The binder, a nanobody, covered a surface of a Pseudomonadota glutaredoxin where several loops met the neighbouring helices, presenting aromatic side chains bordered by charged ones.

Target sequence: MQNVVIYTTRFCPYCVRAKQLLDSKGVAYRERPVDNNPGLRAEMAAKAGRRSVPQIWIGDKYVGGCDDLMALERAGQLDKLLKAAESVEN

Starting binder sequence: QLQLVESGGGLVQAGGSMRLSCAASGFTEIVVMGWHRQAPGKQRELVAKIFDTEPRYDDSVKGRFTISRDNTKNTVYLQMNSLKVEDTAVYYCAAEVGRSLSLYEYWGQGTQVTVSS

The two are predicted to dock like this:
Amino acid sequence: MQNVVIYTTRFCPYCVRAKQLLDSKGVAYRERPVDNNPGLRAEMAAKAGRRSVPQIWIGDKYVGGCDDLMALERAGQLDKLLKAAESVEN
Amino acid sequence: QLQLVESGGGLVQAGGSMRLSCAASGFTEIVVMGWHRQAPGKQRELVAKIFDTEPRYDDSVKGRFTISRDNTKNTVYLQMNSLKVEDTAVYYCAAEVGRSLSLYEYWGQGTQVTVSS
Repeated sequence: MQNVVIYTTRFCPYCVRAKQLLDSKGVAYRERPVDNNPGLRAEMAAKAGRRSVPQIWIGDKYVGGCDDLMALERAGQLDKLLKAAESVEN
Repeated sequence: QLQLVESGGGLVQAGGSMRLSCAASGFTEIVVMGWHRQAPGKQRELVAKIFDTEPRYDDSVKGRFTISRDNTKNTVYLQMNSLKVEDTAVYYCAAEVGRSLSLYEYWGQGTQVTVSS
């Protein structure tokens, strides 16, 4: 799944939790580690409006961090969003 | 007030040793603490960081520098041995703090370390 992106750092337990949730859904996300990459971290911050990790996009939708991803799952909306972001020529 | 205050910098001869300290105040949950440095004309680079008891070092300092952390005092230390002129830089303390299932990055003002030949 090329339309799911997560920005992370190495010792980030919340990044691990977010990835575990995505893994449980069978999602092939792109991980973008920002450790020792100030340019990439600045790119993330410009898009997200904050410098914290994780930061997650599903397709064009800015989801936010781990708490936001888990809230989507609790509300029953995560599966729908992931399906909409799959490339099926829509 | 969230603050990181570095201390222990100064002038030292090549081959010598120096210990940096960074005291954190006002933070509720510090997940990672570490040190970065910026030499004149260079970009800021990681020196070492520590999560719980797991340290990570830049290759240029492995075997010479030791990071340690006292969680009861919210303080991180950098023991620098076998110092080289190339280690001359401003050393910045950094903390990665957990809030709302996210990590936020905070920086100190820096302390100068000068290694003379």

All structures and binding outcomes described here were computed rather than measured. Residues were numbered sequentially along each chain, not by an antibody scheme.

In the starting design, CDR2 gathered around target Phe11, CDR1 met target Pro13 and Tyr14, and CDR3 lay across target Tyr14, Val53 and Cys66. Each variant was compared with the parent, the best design up to that point.

Our model estimated that p.Ser102Tyr diminished binding. The CDR3 serine had only grazed target Tyr14, Ser52, Val53 and Pro54. The variant could not be placed reliably, perhaps because there was too little room for a ring.

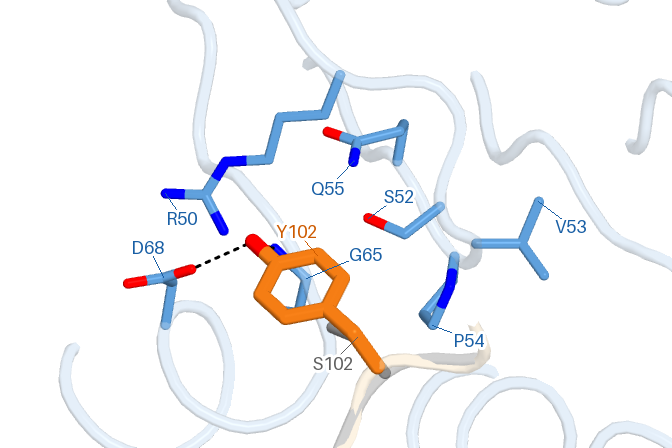
The p.Ser102Tyr site, with the old side chain in gray, the new one in orange and target residues, including Ser52, Val53 and Pro54, in blue. Dashes in these pictures mark polar contacts in a single prediction; the text follows the consensus of the predictions, so the two can differ.

Given p.Leu101Asn, the model expected weaker binding. The CDR3 leucine had rested against target Tyr14, Cys66 and Asp67, and no dependable arrangement emerged with asparagine. A polar amide probably could not replace that hydrophobic contact.

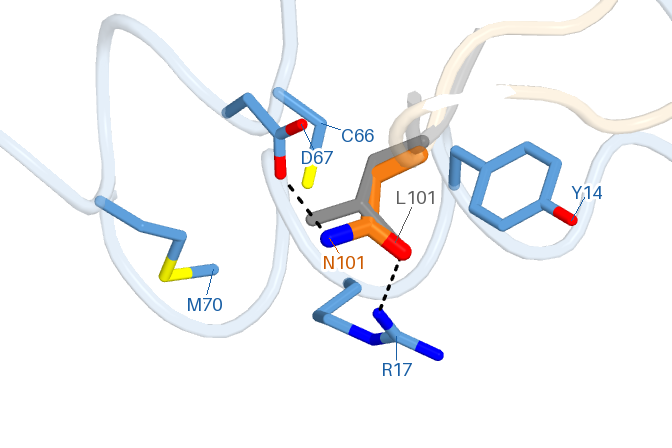
The p.Leu101Asn site with target Tyr14, Cys66 and Asp67.

The predicted effect of p.Arg56Tyr on affinity was strongly beneficial. Both CDR2 side chains lay against target Arg10 and Phe11, but arginine had put a positive charge beside that of Arg10. Tyrosine presumably relieved the repulsion while preserving the packing. This variant became the parent.

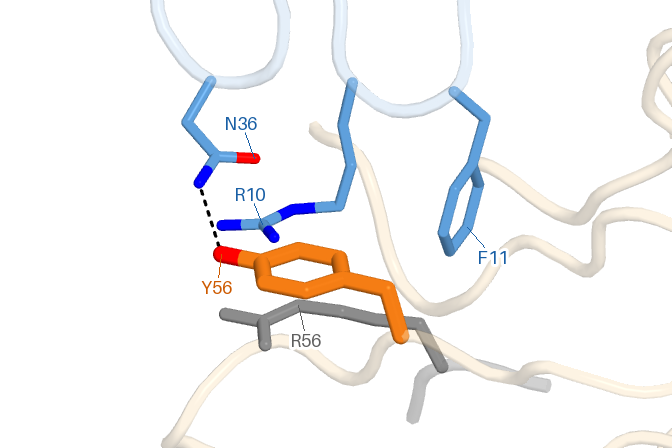
The p.Arg56Tyr substitution beside target Arg10, Phe11 and Asn36.

All told, the p.Phe51Leu/p.Leu101Arg variant was predicted to bind more weakly. Binder Leu51 kept the phenylalanine's contact with target Phe11. Binder Arg101 kept the leucine's partners and added a salt bridge to target Asp67, but approached the like charge of target Arg17. The comparison did not separate the two effects.

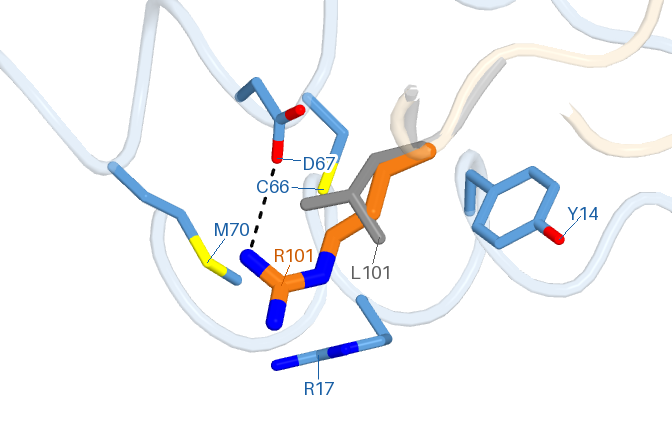
The p.Leu101Arg site with target Tyr14, Arg17, Cys66 and Asp67.

According to the prediction, p.Phe51Ala made the binder better at holding the target. Alanine still touched target Phe11, suggesting that a rigid ring was unnecessary at this CDR2 position and may have hindered the fit. The substitution was carried forward.

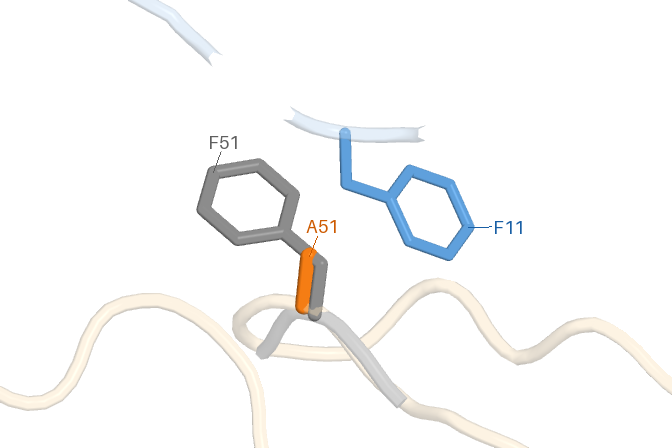
The p.Phe51Ala substitution beside target Phe11.

Variant p.Ala51Ile gave a large loss of predicted affinity. Whereas alanine had met target Phe11, the isoleucine variant had no reliable placement. Branching next to the backbone may have crowded this spot.

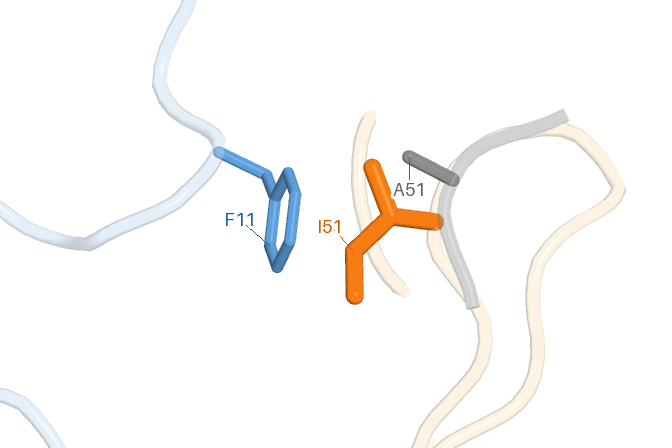
The p.Ala51Ile substitution beside target Phe11.

Our model estimated that p.Leu101Arg alone reduced binding. Arginine retained contact with target Tyr14, exchanged target Cys66 for Met70 and formed a salt bridge with target Asp67. That pairing apparently did not offset the altered packing and the nearby positive charge of target Arg17.

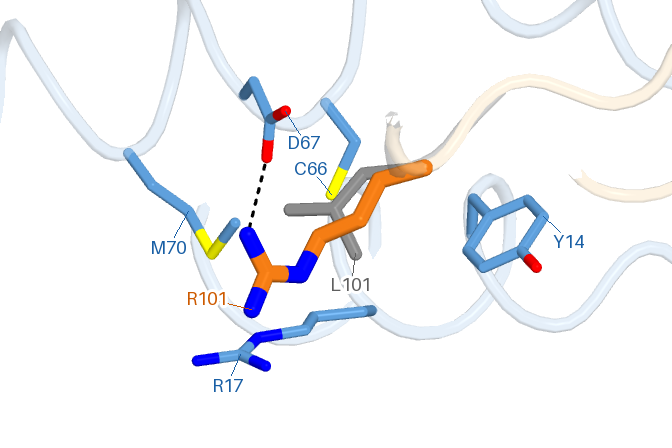
The p.Leu101Arg site with target Tyr14, Arg17, Asp67 and Met70.

Given p.Glu54Trp, the model expected greatly diminished binding. The CDR2 glutamate had flanked target Phe11, and the variant could not be positioned with confidence. The indole may have been too bulky for that edge.

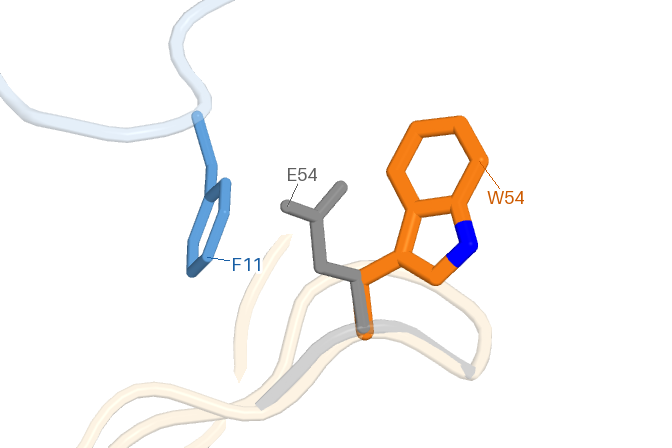
The p.Glu54Trp variant laid onto the parent's pose, with target Phe11.

The computed effect of p.Ser102Gly on affinity was strongly detrimental. Serine had lightly brushed target Tyr14, Ser52 and Val53, and glycine lost only the Ser52 contact. So small a change did not explain the result, although glycine may have loosened CDR3.

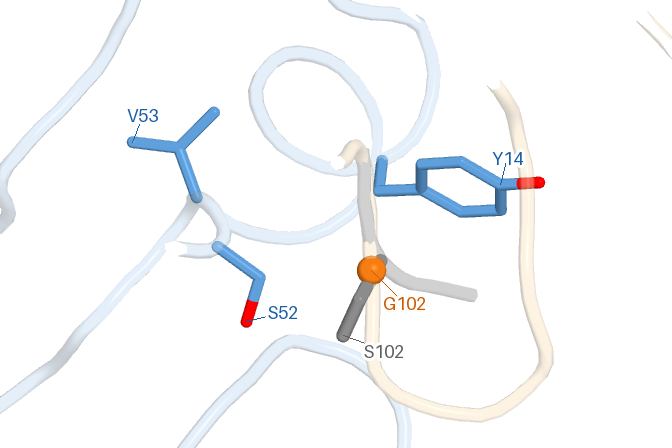
The p.Ser102Gly site with target Tyr14, Ser52 and Val53.

Overall, the p.Lys49His variant was predicted to bind far more weakly. The CDR2 lysine had lain along target Arg10 and Phe11, hydrogen-bonded to the Arg10 backbone and formed a salt bridge with target Asp35. Histidine kept only the Phe11 contact, probably because it was shorter and largely uncharged.

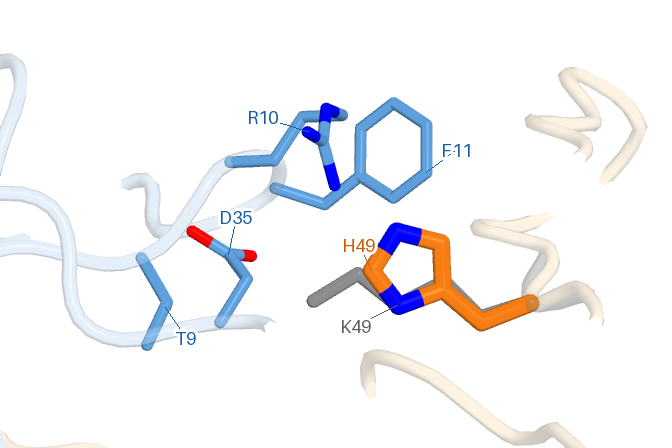
The p.Lys49His site with target Arg10, Phe11 and Asp35.

According to the prediction, p.Pro55Val/p.Ser100Gly improved the binder's hold on the target. Valine, like proline, only skimmed target Phe11, while glycine gave up the serine's faint contact with target Asp67. Elsewhere, binder Lys49 settled against target Asp35, and binder Glu96 gained a hydrogen bond to target Thr9. The benefit may therefore have come from loop adjustment, though neither substitution could be credited alone. Both were carried forward.

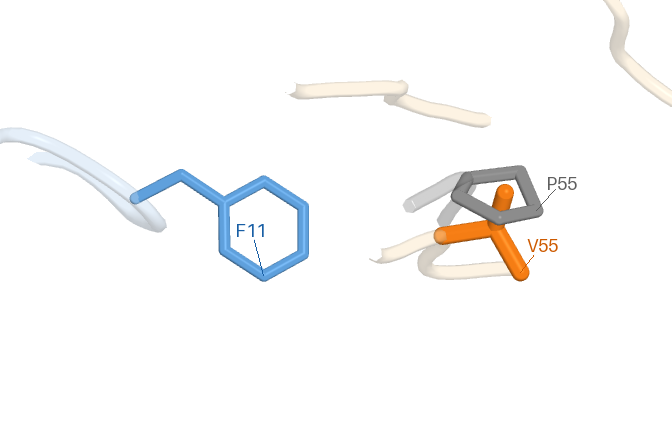
The p.Pro55Val substitution beside target Phe11.

Variant p.Glu96Ser showed a steep fall in predicted affinity. The CDR3 glutamate had hydrogen-bonded to target Thr9, and the serine variant yielded no trustworthy complex. Serine was probably too short to span the gap.

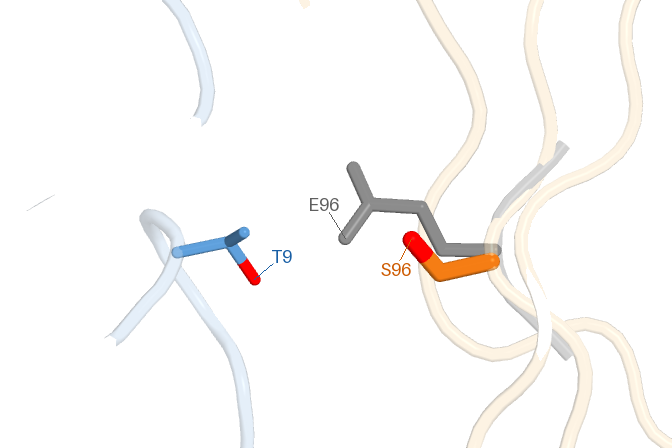
The p.Glu96Ser variant laid onto the parent's pose, with target Thr9.

Our model estimated that p.Ala51Phe/p.Tyr56Glu sharply diminished binding. Both positions still touched target Phe11, and glutamate replaced the tyrosine's packing against target Arg10 with a salt bridge. However, binder Lys49 lost its close fit with target Asp35, and binder Glu96 its bond to target Thr9.

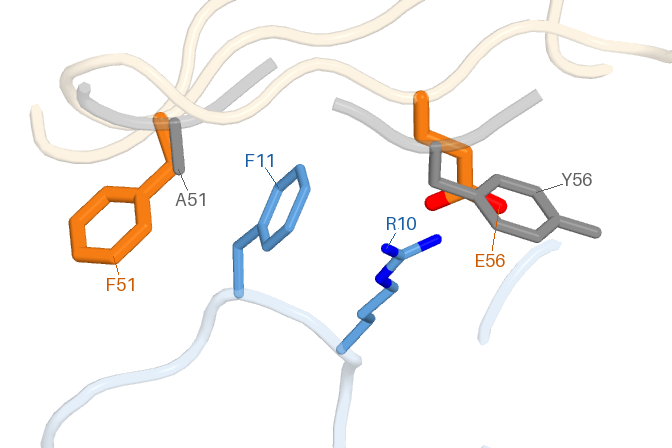
The p.Ala51Phe/p.Tyr56Glu substitutions with target Arg10 and Phe11.

Given p.Glu96Tyr, the model expected much poorer binding. The substitution removed the carboxylate that had bonded to target Thr9, and the variant's placement was uncertain. Since neither a small nor a large hydroxyl-bearing residue had served, glutamate's combination of reach and charge appeared to matter.

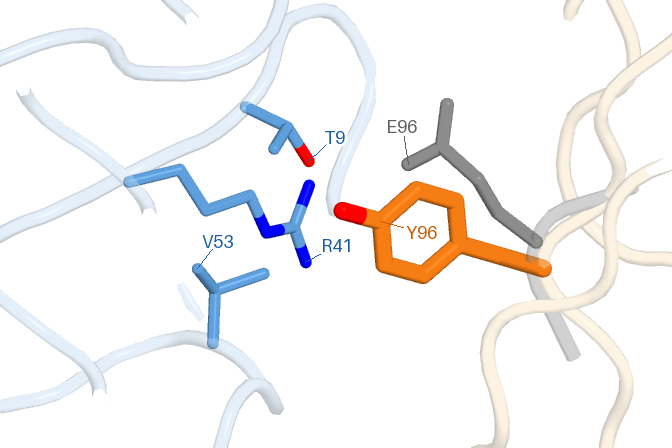
The p.Glu96Tyr variant laid onto the parent's pose, with target Thr9, Arg41 and Val53.

The predicted effect of p.Tyr56Glu alone was detrimental to affinity. Glutamate stayed against target Arg10 and Phe11 and formed a salt bridge with Arg10, but the packing of binder Lys49 against target Asp35 and the bond from binder Glu96 to target Thr9 were again lost. A neutral ring seemed to suit this site better than a complementary charge. The larger loss when p.Ala51Phe was also present implied a separate cost for that phenylalanine.

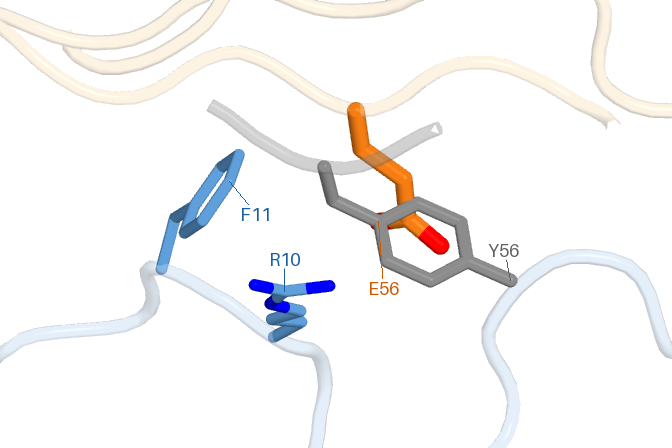
The p.Tyr56Glu substitution beside target Arg10 and Phe11.

All told, the p.Leu101Ile variant was modelled as binding much more weakly. Isoleucine met target Tyr14, Cys66 and Asp67 just as leucine had, although binder Lys49 no longer nestled against target Asp35. The local contacts did not account for the loss, which suggested that side-chain shape mattered as well as hydrophobicity.

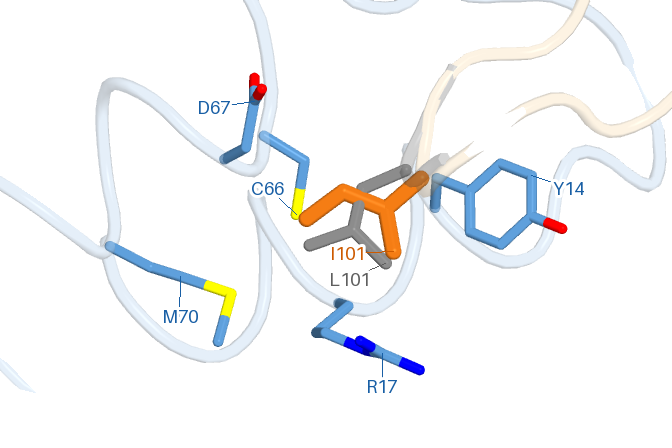
The p.Leu101Ile site with target Tyr14, Cys66 and Asp67.

According to the prediction, p.Val32Leu made the binder far worse at holding the target. Either CDR1 residue touched target Phe11. With leucine, binder Gln43 reached target Pro38 and binder Leu101 reached target Arg17, while binder Lys49 lost its packing with target Asp35. The longer side chain may have shifted the whole binder.

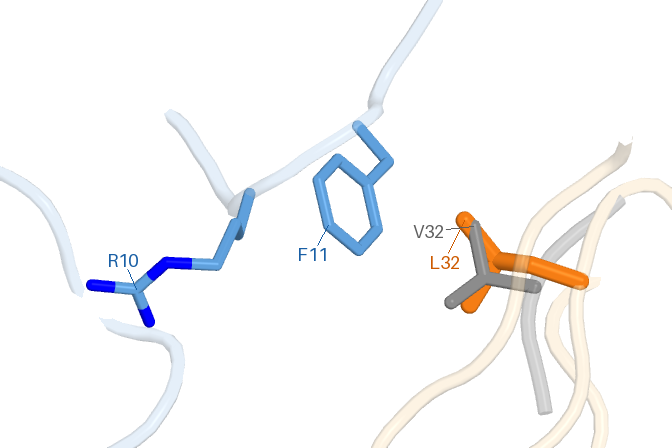
The p.Val32Leu substitution beside target Arg10 and Phe11.

Variant p.Glu29Met was about level with the parent in predicted affinity. The CDR1 glutamate had only marginal contact with target Tyr14 in this parent, and methionine had no persistent partner. The salt bridge from binder Glu105 to target Arg51 also disappeared, without evident cost. The parent was kept.

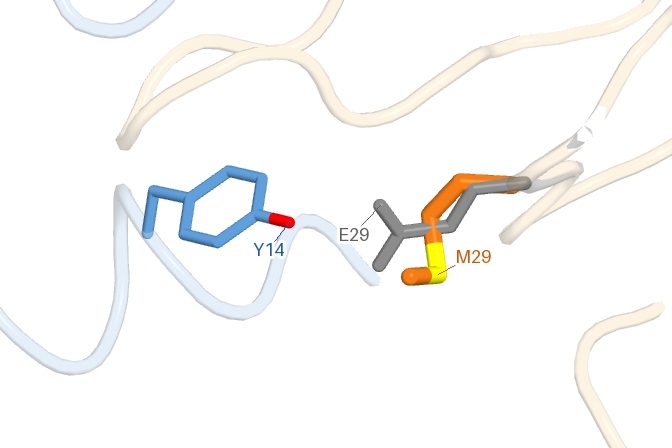
The p.Glu29Met site with target Tyr14.

Our model estimated that p.Ala51Arg left binding essentially unchanged. Arginine kept the contact with target Phe11, hydrogen-bonded to its backbone and reached target Pro13. A flexible chain unbranched near the backbone apparently fitted, though the cost of ordering and desolvating it may have cancelled the added contacts. Alanine was retained.

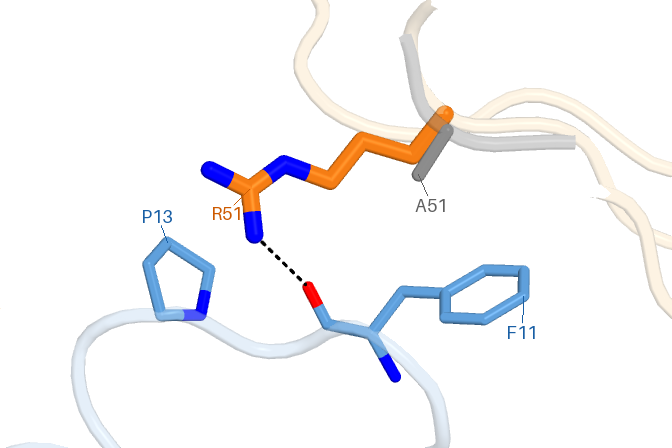
The p.Ala51Arg substitution beside target Phe11 and Pro13.

The best design overall carried p.Phe51Ala/p.Pro55Val/p.Arg56Tyr/p.Ser100Gly. It was predicted to bind far better than the starting design, and its interface was modelled with confidence.

Final binder sequence: QLQLVESGGGLVQAGGSMRLSCAASGFTEIVVMGWHRQAPGKQRELVAKIADTEVYYDDSVKGRFTISRDNTKNTVYLQMNSLKVEDTAVYYCAAEVGRGLSLYEYWGQGTQVTVSS

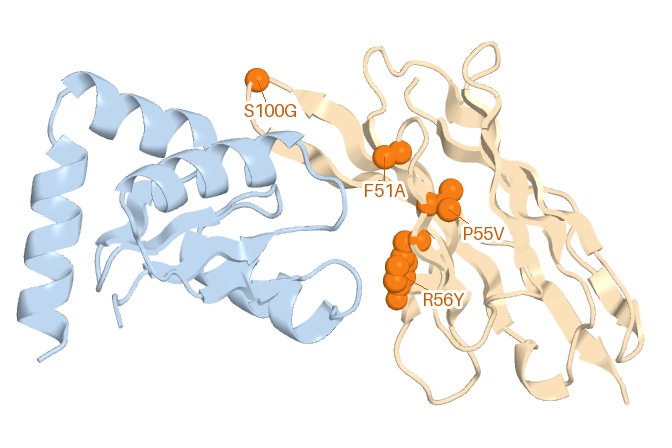
The whole final complex, with the target in pale blue, the binder in pale orange and side chains that differ from the start as orange spheres.

The predictions favored a binder that surrounded target Phe11 with Val32, Lys49, Ala51, Glu54 and Tyr56. At binder position 56, beside target Arg10, a neutral aromatic ring outperformed either charge. Position 51 accepted alanine or flexible arginine, whereas phenylalanine and especially isoleucine fared worse. Long charged side chains were preferred at binder Lys49 and Glu96, which reached target Asp35 and Thr9, respectively.

Near target Tyr14, the predictions favored leucine at binder position 101 and serine at 102. Binder Val55 and Gly100 helped as a pair despite little direct contact, and position 29 tolerated methionine. Binder Leu103, with its backbone hydrogen bond to target Val53, and Glu105, paired with target Arg41 and Arg51, also lined the interface but were not varied. The changes to avoid, by these predictions, were added bulk at binder positions 32 and 54, glycine or tyrosine at 102, polar or β-branched residues at 101, and trading a well-fitted neutral side chain for a salt bridge.